Substitutions in a nanobody against a PadR family regulator

The target, a PadR family transcriptional regulator from Streptomycetaceae: MDPSQLLKGVLDLAVLAVLREEDGYGYDVLRRLRKAGLDDVGDASVYGTLRRLYNAGLLTSYVVASDEGPNRKYYALNEPGRQRFRESTDTWNSFARTMSELVGETR

The starting nanobody: QVQLQESGGGLVQAGGSLRLSCAASGTTFSSDEIGWYRQAPGKEREFVATIDSDGDTNYADSVKGRFTISRDNAKNTVYLQMNSLKPEDTAVYYCAVWPFGRPTPEYWGQGTQVTVSS

The two are predicted to dock like this:
Amino acid sequence: MDPSQLLKGVLDLAVLAVLREEDGYGYDVLRRLRKAGLDDVGDASVYGTLRRLYNAGLLTSYVVASDEGPNRKYYALNEPGRQRFRESTDTWNSFARTMSELVGETR
Amino acid sequence: QVQLQESGGGLVQAGGSLRLSCAASGTTFSSDEIGWYRQAPGKEREFVATIDSDGDTNYADSVKGRFTISRDNAKNTVYLQMNSLKPEDTAVYYCAVWPFGRPTPEYWGQGTQVTVSS
Repeated sequence: MDPSQLLKGVLDLAVLAVLREEDGYGYDVLRRLRKAGLDDVGDASVYGTLRRLYNAGLLTSYVVASDEGPNRKYYALNEPGRQRFRESTDTWNSFARTMSELVGETR
Repeated sequence: QVQLQESGGGLVQAGGSLRLSCAASGTTFSSDEIGWYRQAPGKEREFVATIDSDGDTNYADSVKGRFTISRDNAKNTVYLQMNSLKPEDTAVYYCAVWPFGRPTPEYWGQGTQVTVSS
């Protein structure tokens, strides 16, 4: 299976997980996802996910001013976003247990 | 490959106006931050204006109220409307791109000359 196909199903959760750990701007979120091993994630996918989560009311944003270039827009989880992270984590853990029993046998 | 093409420079008298354009290709334009820098002879390149993917703008103090940056995502083009031009605005103007909000600009155009006569 192509790893990029798996990512499509969980990118929202991955972005929420990064932001739950620490606020971030778009490039910073991308860098942290890749450092965690999601090397196939692209700029446009992360940017689109951040905008979708923000428009859904799951993130807030704030601007850090710059005198030498563009201002930096940071994203942070709000309480609905933290709740969505908890719910999505529970859904993922349940799914992961089922898949592990179907494909992995370590006994 | 990312390519940036500036146009619209020229000679104009003080108090006049010019409109610069920067056409971009080879990038995901709608997610990029794009802006203008300028460099006068014997000086370091200085920030002029930026526009982010949401349309939010930032300007150097020396150009606020006189310059307006805008973008047309359908044409992959950024514009700099320069009004009330002064001789100190004389410089080569460069278009710059921050792909996906990278910390520093990654791509630069070749520049277009703006000369403001007194």

The target site included helical residues (Gly26, Tyr27, Leu30, Arg34, Asp43, Val46, Tyr47, Arg51), strand residues (Val63, Arg72, Lys73) and loop residues (Tyr25, Ser66 through Asn71). Numbering is sequential along each chain, not by an antibody scheme. Every structure and binding outcome here was computed, and none was measured. Each variant was compared with the baseline, the best design up to that point.

The first substitution, S31G, removed a CDR1 side chain that rested against target Tyr47. It was predicted to be harmless, though no improvement, and was not kept. Gly31 made no stable contact, suggesting that the serine had contributed little.

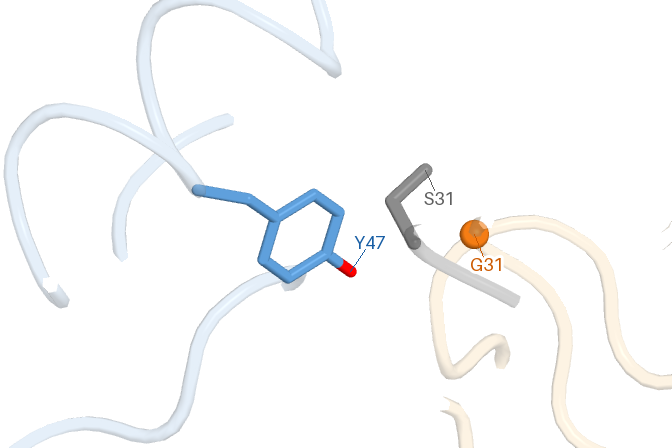
S31G beside target Tyr47, with the old side chain gray, the new one orange and target residues blue. These views use one predicted model apiece and draw its polar contacts as dashes; some don't hold up in repeat predictions, and the text doesn't count them.

D56G/W98V/R102F replaced CDR2 Asp56, salt-bridged to target Lys73, and CDR3 Trp98, which lay on target Pro70. It also replaced CDR3 Arg102, which met the target's Tyr27, Asp43 and Arg72. This variant came out behind in the prediction, with no reliable placement. Losing charge pairs and a large ring could each have mattered.

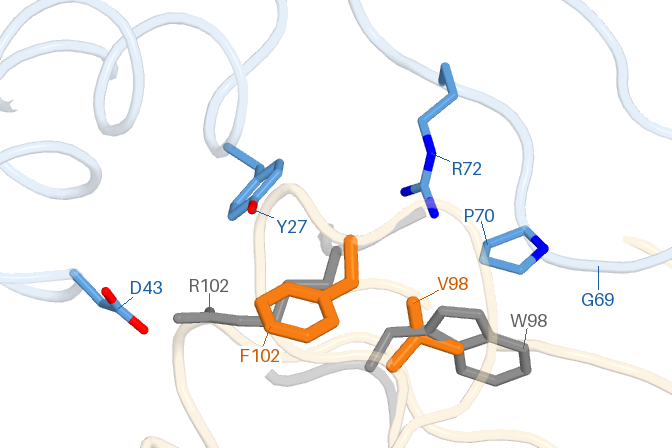
R102F and W98V, overlaid on the earlier pose, near target Tyr27, Asp43, Pro70 and Arg72.

In D32A/D52T/F100L, CDR1 Asp32 had no lasting contact and CDR2 Asp52 only grazed target Lys73. CDR3 Phe100 sat among the target's Gly26, Leu30, Asp43, Val46 and Tyr47. The variant was far more likely to bind, by the model, and became the baseline. Leu100 kept those neighbors and added packing and a backbone-to-backbone hydrogen bond with target Tyr27. Ala32 stayed off the target, Thr52 brushed its Pro70 and Asn71, and binder Asp56 gained a hydrogen bond to Asn71. Leucine may have seated the loop better in this largely nonpolar pocket, although removing the aspartates could also have helped.

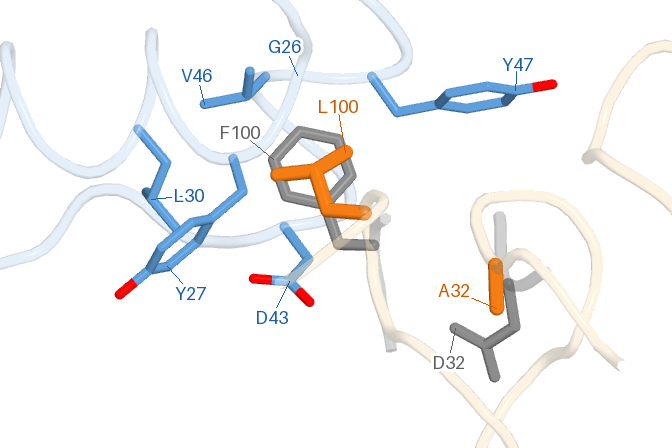
F100L and D32A, with target Gly26, Tyr27, Leu30, Asp43, Val46 and Tyr47.

S30E/S31G/G101S altered CDR1 Ser30 and Ser31, both touching target Tyr47, and CDR3 Gly101, whose backbone hydrogen-bonded to target Arg72. The combination was predicted to be helpful and was carried forward. Glu30 lay against Tyr47 and formed a salt bridge with target Arg51, Gly31 skimmed Tyr47, and Ser101 retained the Arg72 bond. The new charge pair or a less flexible CDR3 might have been responsible.

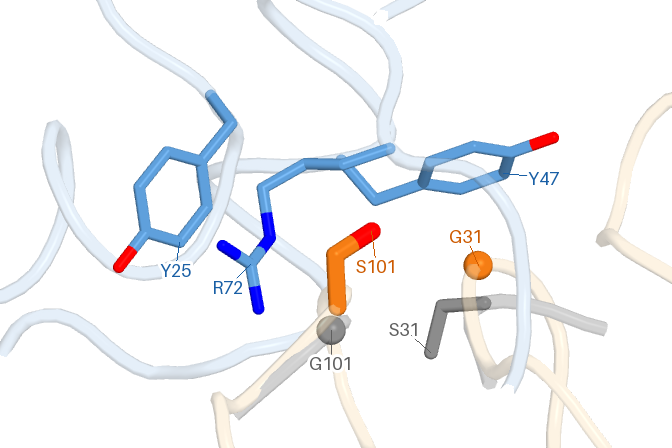
G101S and S31G near target Tyr25, Tyr47 and Arg72.

Next, E30S/W98F/L100S changed the binder's partner for target Arg51, its ring on target Pro70 and its pocket leucine. It was expected to hurt badly. The model found no dependable pose, plausibly because a small, polar serine could not fill the pocket, though the other substitutions may have contributed.

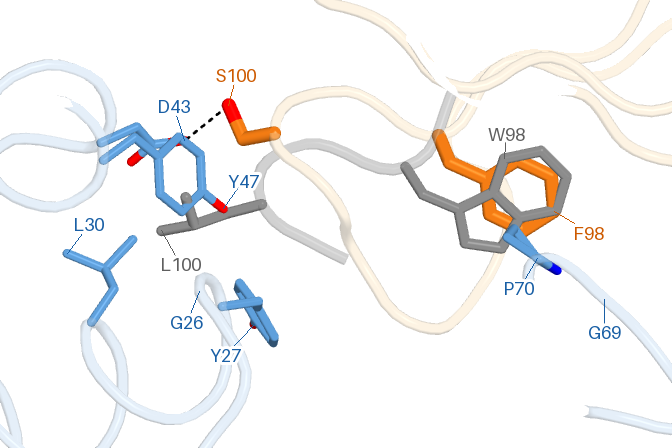
L100S and W98F near target Tyr27, Leu30, Tyr47 and Pro70.

E30S alone replaced the glutamate touching the target's Tyr47 and Arg51. The prediction came out about level, and Glu30 stayed. Ser30 bonded to Tyr47 through its backbone. The salt bridge therefore seemed dispensable, pointing to positions 98 and 100 for the preceding loss.

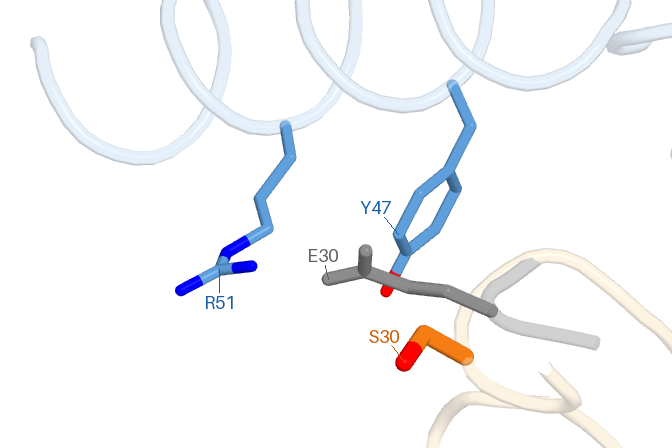
E30S beside target Tyr47 and Arg51.

T57L/P99I/L100E involved CDR2 Thr57 and CDR3 Pro99, in glancing contact with target Asn71 and Asp43 respectively, along with the pocket leucine. The variant fell far behind in the prediction and could not be placed with confidence. Glu100 was the likeliest cause, since it would bury a negative charge near the target's own Asp43.

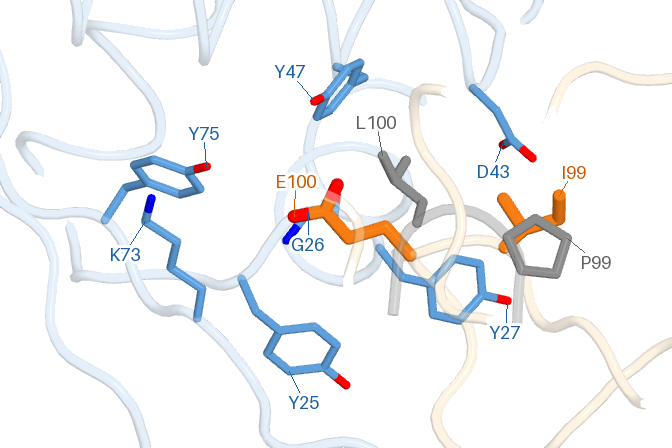
L100E and P99I, overlaid on the earlier pose, near target Tyr27, Asp43 and Tyr47.

E30S/T50W/R102M again removed the Arg51 pairing and replaced CDR2 Thr50, which pressed on the target's Gly69 and Pro70. It also replaced Arg102, which lay on target Tyr27 and paired with Asp43, despite the like charge of target Arg34 nearby. Binding was much less likely, by the model, and the pose was uncertain. Tryptophan may have crowded the target loop, and methionine could not supply a salt bridge.

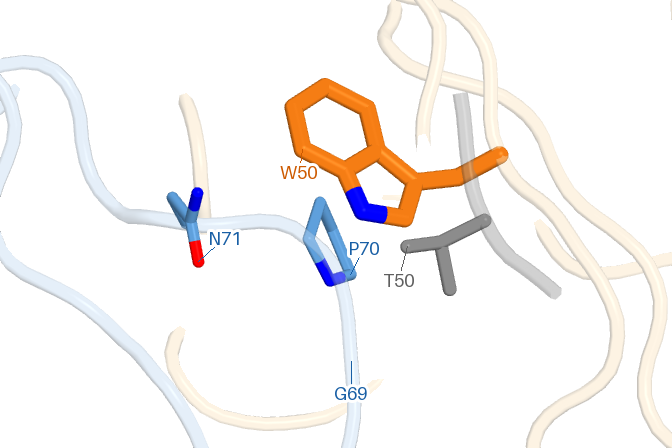
T50W beside target Gly69, Pro70 and Asn71.

R102D, on its own, reversed the charge facing target Asp43. It was predicted to be very harmful, and no convincing complex emerged. Aspartate probably repelled Asp43 and was too short to cover target Tyr27, with any attraction to target Arg34 failing to compensate.

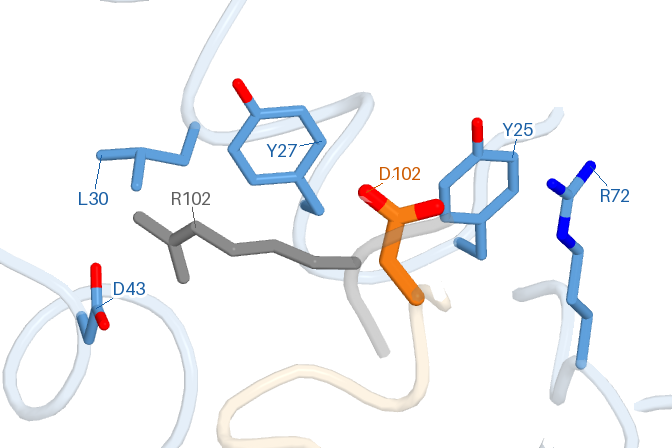
R102D near target Tyr27, Leu30, Asp43 and Arg72.

L100S/S101G/P103V changed the pocket leucine, the serine bonded to target Arg72, and CDR3 Pro103, which leaned on target Tyr27. The prediction put it far behind, without a settled pose. An underfilled pocket and a looser loop were both reasonable explanations.

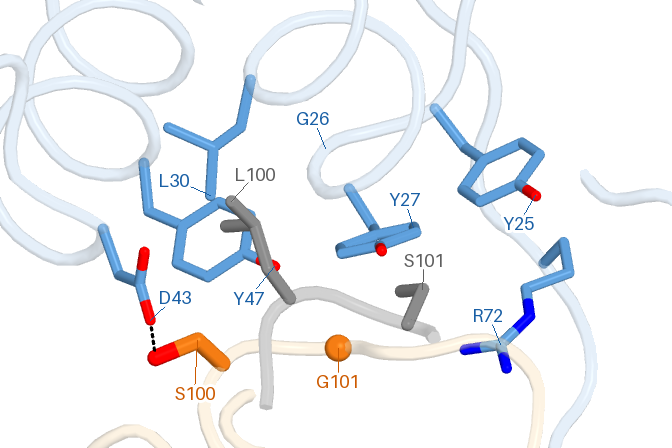
L100S and S101G near target Tyr25, Tyr27, Tyr47 and Arg72.

W98Y/L100S/P103D replaced the binder's tryptophan on target Pro70, its pocket leucine and its proline on target Tyr27. These substitutions were expected to hurt severely, and the binding position was unresolved. Ser100 was again a suspect, though it was never tested alone.

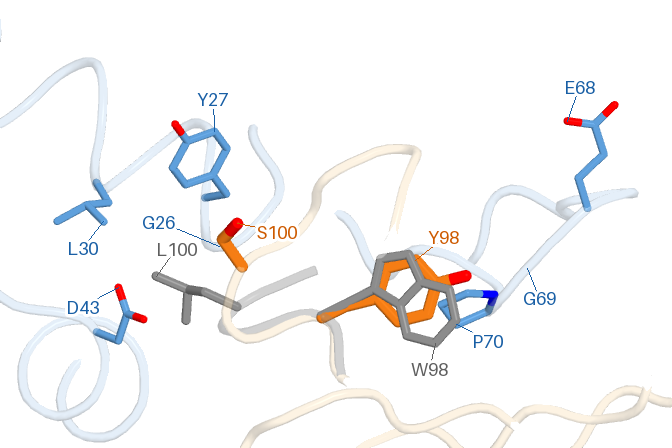
L100S and W98Y, overlaid on the earlier pose, near target Tyr27, Leu30 and Pro70.

E30S/D56E/L100G altered the partner of target Arg51, the aspartate hydrogen-bonded to target Asn71, and the pocket leucine. By the model, this variant was far less likely to bind. A pose survived, but Gly100 only grazed target Tyr47, having lost the other pocket contacts and the Tyr27 backbone bond. Glu56 merely brushed the target's Val63 and Asn71, and Ser30 lost steady contact. The emptied pocket probably accounted for much of the drop.

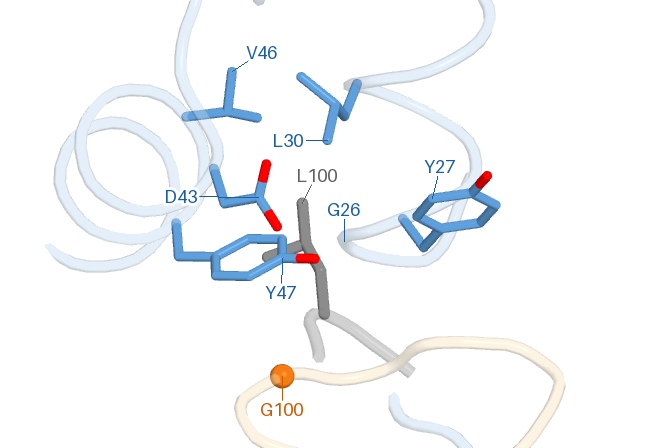
L100G with target Gly26, Tyr27, Leu30, Asp43, Val46 and Tyr47.

Within CDR2, T50D/S53N/D54E replaced Thr50 on the target's Gly69 and Pro70, Ser53 on its Tyr47, and Asp54, paired with its Lys73. The set was predicted to be strongly harmful and gave no trustworthy pose. Burying Asp50 against an uncharged stretch of loop may have been costly, but its effect was not isolated.

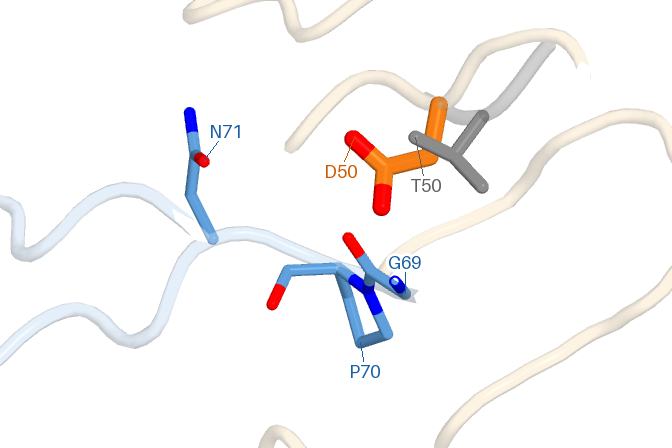
T50D beside target Gly69, Pro70 and Asn71.

D56E/N58T/L100F changed the aspartate bonded to target Asn71, the pocket leucine, and CDR2 Asn58, which hydrogen-bonded to the backbone of the target's Ser66 and Gly69. It came out far behind in the prediction, with its placement in doubt. Phe100 had fitted in the starting design, so disrupted CDR2 hydrogen bonds probably played a part.

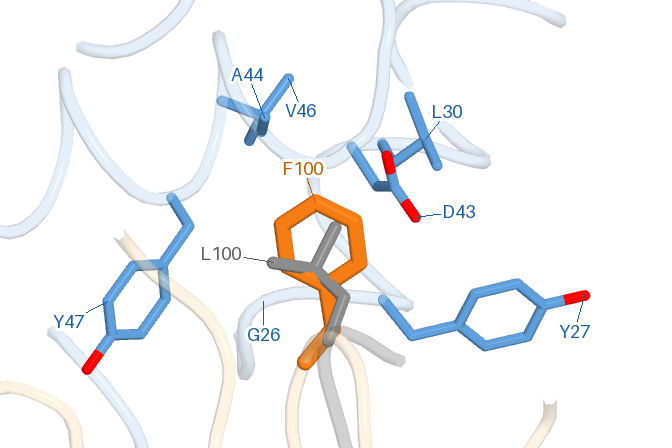
L100F near target Tyr27, Leu30, Asp43, Val46 and Tyr47.

The single substitution W98M replaced the ring lying on target Pro70. It was expected to hurt. Met98 still reached Pro70, while binder Tyr37 lost its hydrogen bond to the target's Glu68 backbone and binder Ser53 left target Tyr47. Proline stacks well on aromatic rings, so flexible methionine was probably a poorer surface for it.

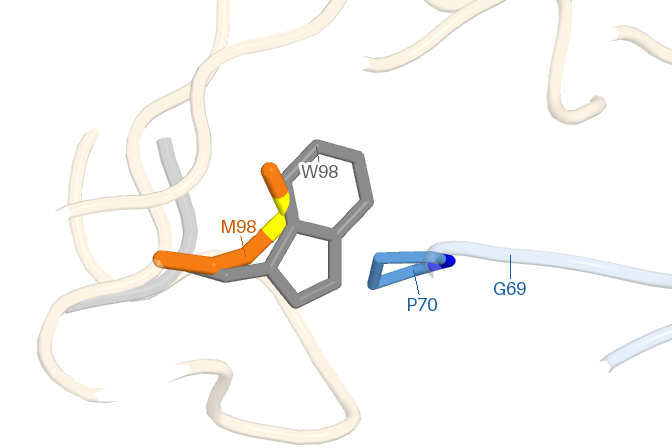
W98M beside target Gly69 and Pro70.

W98F/P99V/R102P changed the tryptophan on target Pro70, the proline skimming target Asp43, and the arginine paired with that aspartate. The model made binding far less likely and offered no firm pose. Pro102 could not form the salt bridge and may have distorted CDR3, while the smaller ring at 98 could have added to the loss.

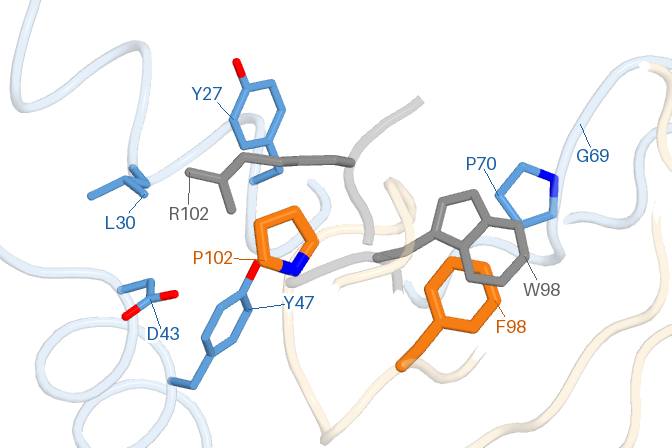
R102P and W98F near target Tyr27, Asp43 and Pro70.

P99I, by itself, replaced the proline that only just reached target Asp43. It came out ahead in the prediction and became the baseline. Ile99 packed against Asp43, and the binder gained packing from Ser101 to target Tyr25, Trp98 to target Gly69 and Asn58 to target Asn71. Isoleucine apparently added surface and let CDR3 settle closer, which also suggested it was not the problem in T57L/P99I/L100E. The Tyr37 and Ser53 contacts disappeared here too, so their loss alone was unlikely to explain W98M.

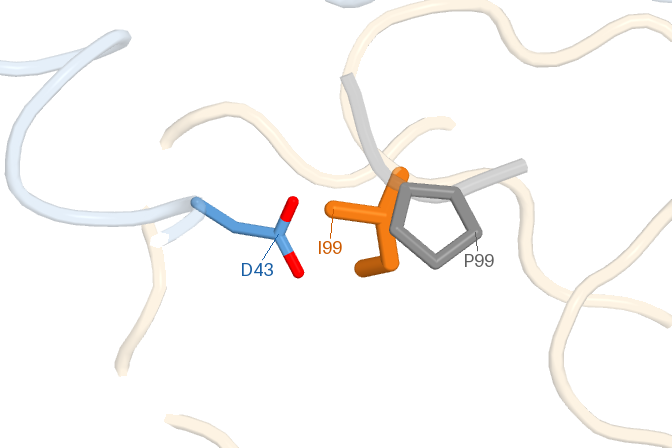
P99I beside target Asp43.

This design was the best overall, with a confidently modelled interface, and was predicted to be far more likely to bind than the start. It carried S30E/S31G/D32A/D52T/P99I/F100L/G101S.

Its sequence: QVQLQESGGGLVQAGGSLRLSCAASGTTFEGAEIGWYRQAPGKEREFVATITSDGDTNYADSVKGRFTISRDNAKNTVYLQMNSLKPEDTAVYYCAVWILSRPTPEYWGQGTQVTVSS

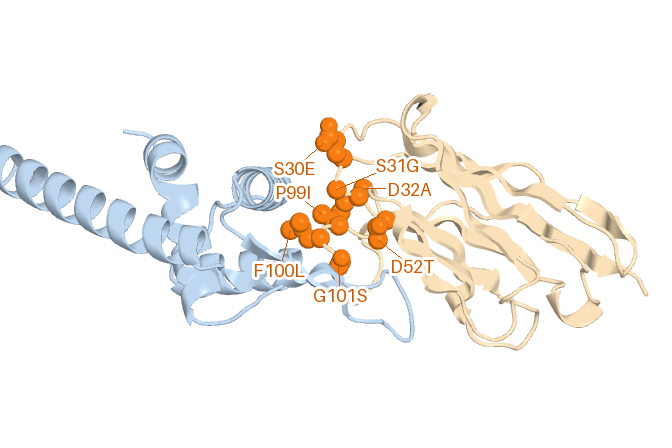
The final complex, with the target pale blue, the binder pale orange and side chains differing from the start as orange spheres.

The predictions favored an interface carried by CDR3. They preferred tryptophan at 98 against target Pro70, isoleucine at 99 against target Asp43, and arginine at 102 to cover target Tyr27 and pair with Asp43, each supported by a single substitution. At 100 they favored leucine in the pocket lined by the target's Gly26, Tyr27, Leu30, Asp43, Val46 and Tyr47, although that evidence came from combinations. Less certainly, they favored keeping Ser101, Pro103 and the compact polar CDR2 residues Thr50, Asp54, Asp56 and Asn58 along the target's Ser66 to Lys73 stretch. Positions 30 and 31 appeared tolerant. They argued against methionine at 98 and acid at 102 and, more tentatively, against tiny, polar or charged residues at 100 and bulk or charge at 50.